Researcher: The target is UPF0145 protein MJ1413 from Methanocaldococcus jannaschii: MGGMITTTTPYIEGKKIIKYLGFVHGVASVYVTVKYYEDVKDAYERALRESEDTALIRMVDNAKKLGANAIIGINSNYAMVGEKGDMIMVGIYGTAVVVEEDG

The starting nanobody, numbered sequentially, is: QVQLVESGGGMVQPGGSLRLSCAASGFTFDWWSMSWVRRAPGKGPEWVSIISNSGGDTLYADSVKGRFTISRDNAKNTLYLQMNSLKPEDTALYYCARSYTWGNEYDYWGQGTQVTVSS

The two are predicted to dock like this:
Amino acid sequence: MGGMITTTTPYIEGKKIIKYLGFVHGVASVYVTVKYYEDVKDAYERALRESEDTALIRMVDNAKKLGANAIIGINSNYAMVGEKGDMIMVGIYGTAVVVEEDG
Amino acid sequence: QVQLVESGGGMVQPGGSLRLSCAASGFTFDWWSMSWVRRAPGKGPEWVSIISNSGGDTLYADSVKGRFTISRDNAKNTLYLQMNSLKPEDTALYYCARSYTWGNEYDYWGQGTQVTVSS
């Protein structure tokens, strides 16, 4: 995504970390809405995908603002929130770094 | 069967504008983030932009930021790329792509639409 390497691991094989830029995250909350003739299960799946995509895009954007070309140690958390439990919230986080070729 | 069909490419002079479209079929379009990817002559694929499945969030390559606008119409299963202030270095075959893994890989591509920017 945009030349940004993203990984759950603490390093990227073949690359070396030359700068640690710090903690970054992205958060998204999406209401579950059921479209006409839509199965409720499909509505939850669509909202979950939207929350994940939005949170990831926001985390990557935040890392780019710090000058990163990679994010390592990525993890995520999920919650059902809102007064009626009708929102899906996703938090994705990691460490923004600058990497370069190790050889 | 998943199909992505790009259109709207052509020849323009530097500083000109084009709007690309991508018609999607064969899958649940509003479940997927979508990307534009381009391939310049003699070069590998270059990511251009991504848009979230709802259209609420976007990200751009630095080379096109401020000049290109990605959008989607989920009612029409269509992805768009508005390209303004075109430069010769924007000359490429532009692909509509469905993101596979957190926007790092693409599992389906269209045939591409050629954009040529020259005097």

Modeller: Every structure and binding outcome here is a computational prediction, not a measurement.

Researcher: Binder Asn104, in CDR3, hydrogen-bonds to the target's Thr6 and Met1 backbone. Is N104L affinity-enhancing, reducing or neutral?

Modeller: Affinity-reducing, as predicted. Leucine rests against target Met1, Thr6 and Leu56, but that packing apparently cannot replace the hydrogen bonds.

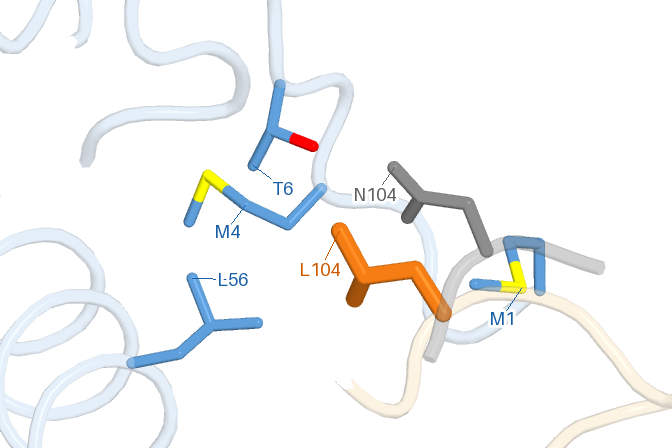
N104L, with the old side chain gray, the new one orange, and target Met1, Met4, Thr6 and Leu56 blue. In every panel, a dashed line is a polar contact in that particular model; a bond that most other predictions lack is treated as absent in the text.

Researcher: Does N104Y, replacing the same asparagine, hold the target more firmly?

Modeller: No, about as firmly in the model. Tyrosine only grazes target Ile5 and Thr6, so the contacts don't explain why it fares better than leucine. The start remains the running best.

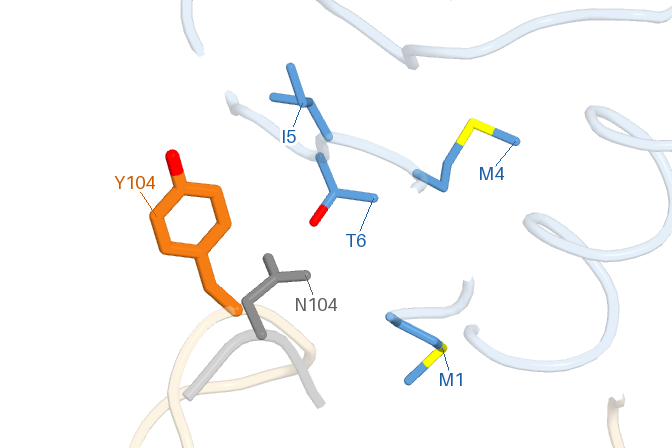
N104Y beside target Met1, Met4, Ile5 and Thr6.

Researcher: Binder Asp30, in CDR1, forms salt bridges with target Lys35 and Arg46. Does D30E with N104E outperform the running best?

Modeller: No, it is predicted to underperform badly, with no reliable pose. A longer acid at 30 or a new charge at 104 could be responsible.

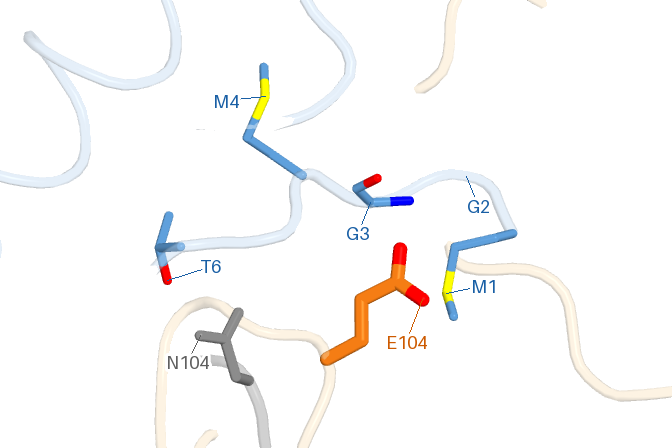
N104E with target Met1, Gly2, Gly3, Met4 and Thr6.

Researcher: Binder Asn53, in CDR2, hydrogen-bonds to the target's Arg46 backbone and touches its Glu50. Claim: N53A with N104Q binds better. Agree or disagree?

Modeller: Agree, predicted binding is slightly better, making this the running best. Ala53 still touches target Glu50, and Gln104 keeps the hydrogen bond to target Thr6, though both backbone bonds go. The contacts offer no clear reason for the gain, and neither mutation is isolated.

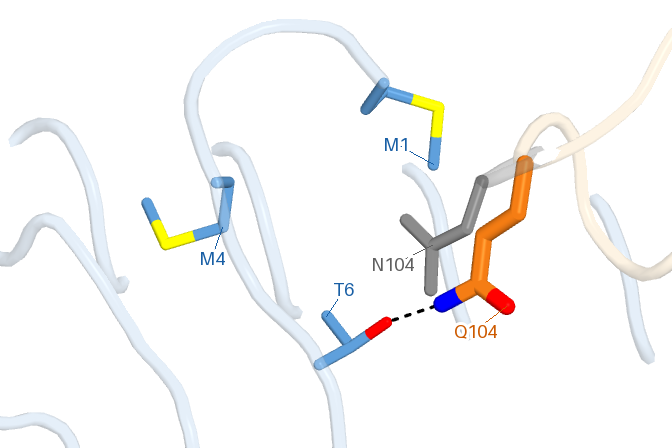
N104Q near target Met1, Met4 and Thr6.

Researcher: Binder Ser33, in CDR1, hydrogen-bonds to target Asp53, while Ile50, in CDR2, lies against target Met1 and Ile57. What's the verdict on S33I with I50Q?

Modeller: Unfavourable, with far weaker predicted binding and an uncertain pose. Removing a hydroxyl beside an acid and putting an amide against hydrophobic residues could both hurt.

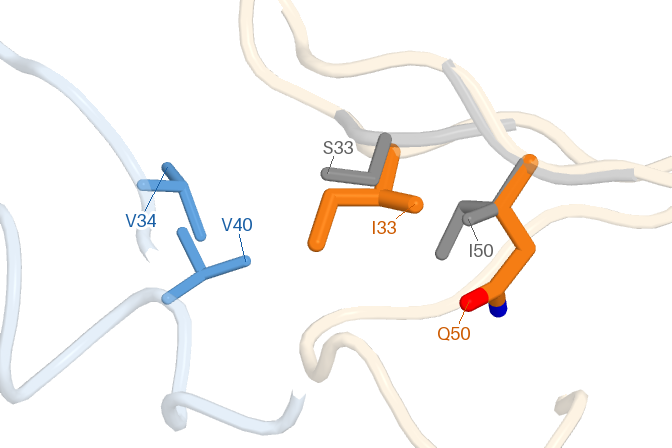
S33I and I50Q with target Val34 and Val40, the old binder overlaid on the new pose.

Researcher: How would you categorise S33N with I50S, replacing those same residues?

Modeller: Strongly affinity-reducing in the prediction, again without a dependable pose. Asparagine may not reproduce serine's hydrogen-bond geometry, and serine at 50 probably gives up packing.

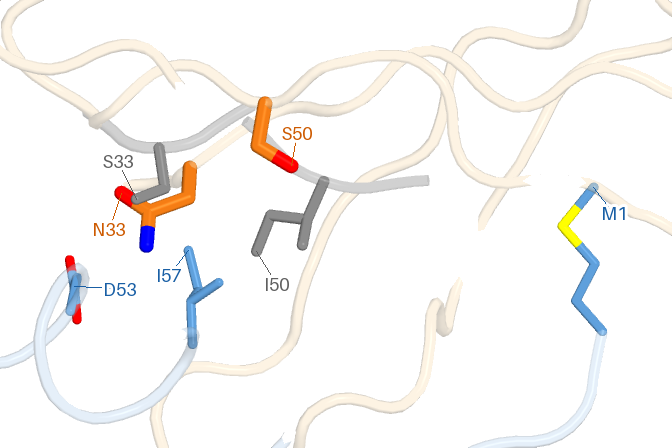
S33N and I50S near target Met1, Asp53 and Ile57.

Researcher: Binder Trp31, in CDR1, rests on target Arg46 and Arg49, and Trp102, in CDR3, on target Leu56 and Ile92. Does W31D with W102R grip more firmly?

Modeller: No, the modelled grip is about the same, so neither is kept. Asp31 forms salt bridges with target Lys35 and Arg46, and Arg102 with target Glu52. Charge pairing plausibly offsets the lost aromatic packing, although binder Asp30 loses its bridge to Lys35.

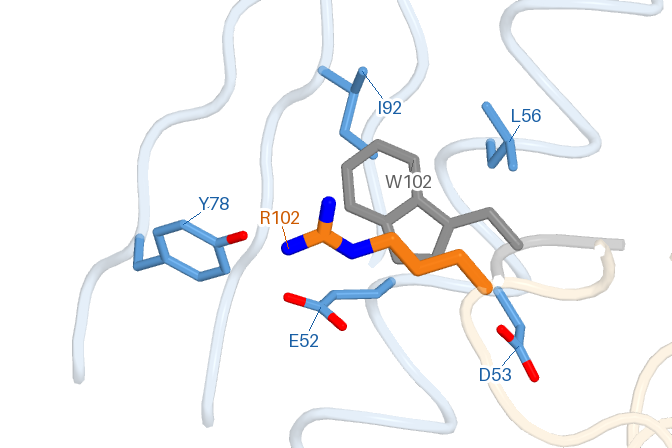
W102R among target Glu52, Asp53, Leu56, Tyr78 and Ile92.

Researcher: Binder Ile50 touches target Met1 and Ile57, while Thr101, in CDR3, has no stable contact. Is it correct that I50Y with T101R outperforms the running best?

Modeller: Yes, by a large predicted margin, and both carry forward. The pose shifts. Tyr50 lies against target Asp53, Thr54 and Ile57, hydrogen-bonding to Thr54's side chain and backbone, and binder Ser52 gains a hydrogen bond to target Glu50. Arg101 only brushes target Leu56. A broad ring probably suits this helical surface, but the gain belongs to the pair.

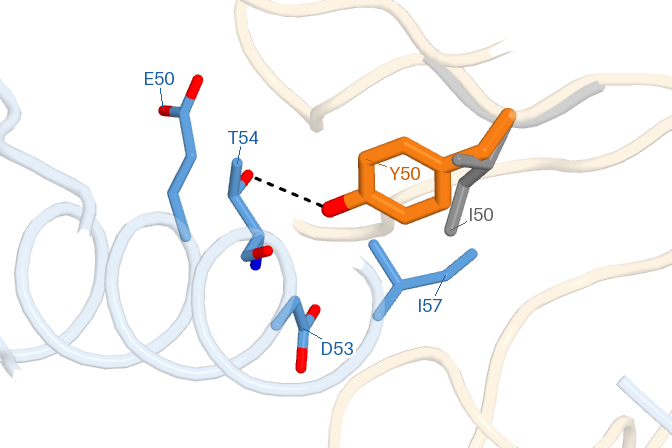
I50Y with target Glu50, Asp53, Thr54 and Ile57, the old binder overlaid on the new pose.

Researcher: Claim: Y50W, replacing that tyrosine bonded to target Thr54, makes a better binder. Agree?

Modeller: Disagree; it is predicted to be about equal, and tyrosine stays. Tryptophan covers target Thr54 and Ile57 without the hydrogen bonds, suggesting that aromatic packing matters more than the hydroxyl.

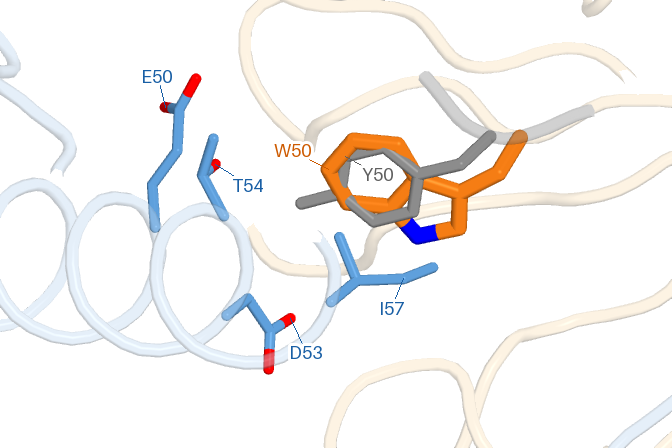
Y50W against target Glu50, Asp53, Thr54 and Ile57.

Researcher: Binder Ser33 still hydrogen-bonds to target Asp53. What's the verdict on S33Y?

Modeller: Unfavourable: computed binding is far weaker, with no trustworthy pose. This mutation stands alone, so position 33 matters in itself. There is probably too little room for a ring against the helix.

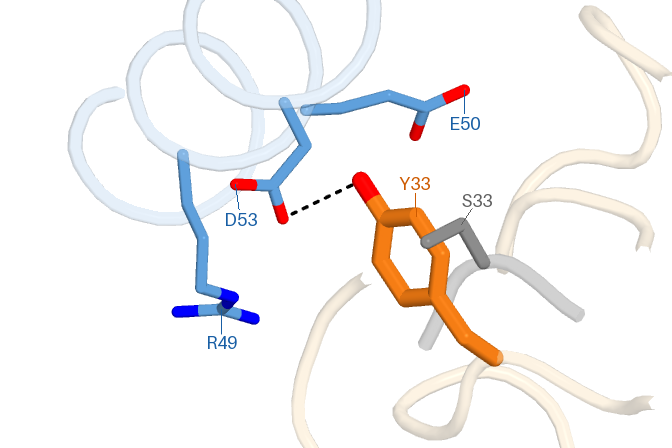
S33Y beside target Arg49, Glu50 and Asp53.

Researcher: Binder Trp32, in CDR1, only skims target Arg49. Does W32H enhance affinity, reduce it or leave it unchanged?

Modeller: It enhances predicted affinity and joins the running best. Histidine makes similarly slight contact with Arg49, so the contacts leave the improvement unexplained.

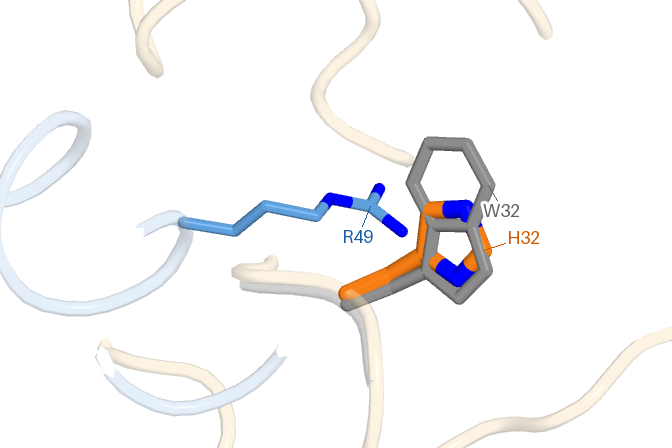
W32H next to target Arg49.

Researcher: Binder Trp102 now touches target Leu56 and hydrogen-bonds through its backbone to target Asp53. Binder Gln104 just grazes target Gly2, Met4 and Val60. Does W102F with Q104Y bind more firmly?

Modeller: No, about as firmly by prediction, so the running best stands. Phe102 preserves both interactions, while Tyr104 meets target Met1, Ile57 and Val60 and hydrogen-bonds to Thr6. A smaller ring seems adequate at 102, but the added contacts bring no net gain.

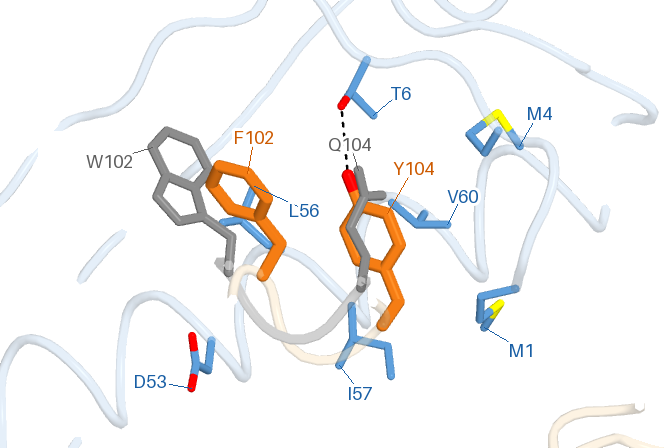
Q104Y and W102F with target Met1, Thr6, Asp53, Leu56, Ile57 and Val60.

Researcher: Binder Asp57, in CDR2, forms a salt bridge with target Arg58, touches Thr54 and sits near the like-charged Glu50. Binder Tyr106, in CDR3, rests on target Met1 and hydrogen-bonds to its backbone. Does D57Q with Y106A outperform the running best?

Modeller: No, this candidate is expected to bind far worse, and its placement is uncertain. Losing the salt bridge, the hold on Met1 or both probably outweighs any relief of repulsion.

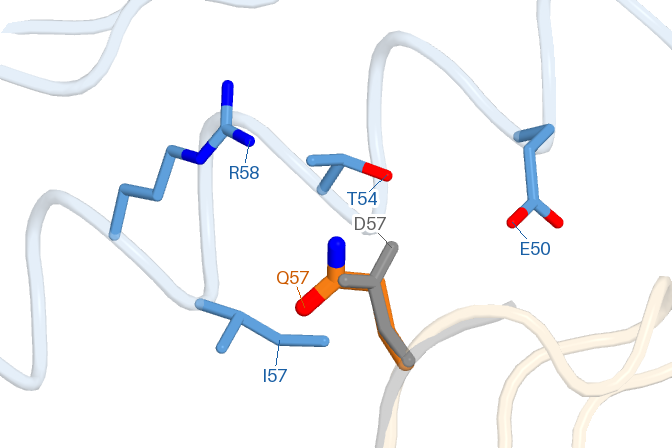
D57Q with target Glu50, Thr54, Ile57 and Arg58, the old binder overlaid on the new pose.

Researcher: Binder Trp102 contacts target Asp53 and Leu56, and neighbouring Gly103 brushes target Asp53 and Ile57. Claim: W102Y with G103H binds better. Agree?

Modeller: Disagree; predicted binding is about equal, and neither is kept. Tyr102 touches and hydrogen-bonds to target Glu52, perhaps compensating for the lost contacts, while His103 finds no lasting partner.

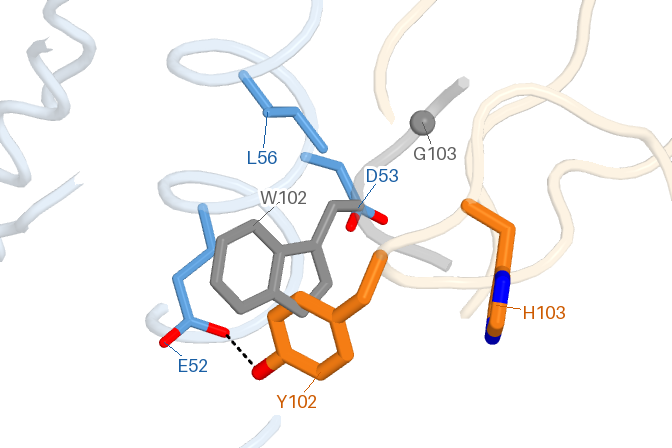
W102Y and G103H near target Glu52, Asp53 and Leu56.

Researcher: Which candidate is best overall?

Modeller: The one carrying W32H, I50Y, N53A, T101R and N104Q. It has a confidently modelled interface and is predicted to bind far better than the start: QVQLVESGGGMVQPGGSLRLSCAASGFTFDWHSMSWVRRAPGKGPEWVSYISASGGDTLYADSVKGRFTISRDNAKNTLYLQMNSLKPEDTALYYCARSYRWGQEYDYWGQGTQVTVSS

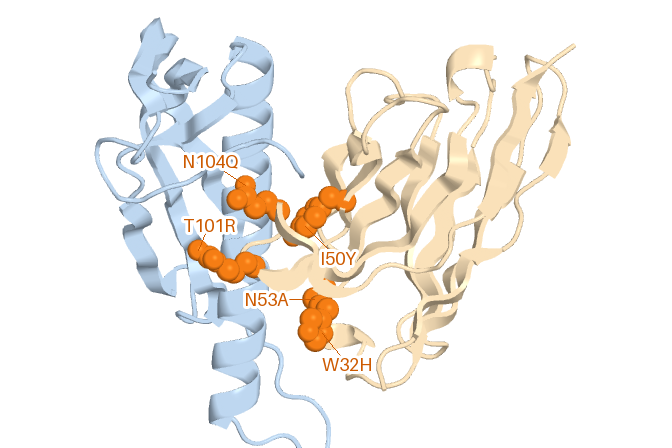
The final complex, with the target pale blue, the binder pale orange and the side chains that differ from the start as orange spheres.

Researcher: What does this target want from a binder?

Modeller: The predictions favour a close fit along the target's helix: a small hydrogen-bonding serine at binder position 33 for target Asp53, an aromatic at 50 against target Thr54 and Ile57, and serines at 52 and 54 for target Glu50. Around these, binder acids at 30, 57 and 62 pair with target Lys35, Arg58 and Lys65, while binder Trp47 and Tyr106 hold target Met1, though these contacts are not tested singly.

On the binder, histidine is preferred to tryptophan at 32, and positions 31 and 102 appear to accept either rings or complementary charges. The predictions argue against bulk at 33, leucine at 104, glutamates at both 30 and 104, replacing Ser33 while putting serine or glutamine at 50, and removing Asp57 and Tyr106 together.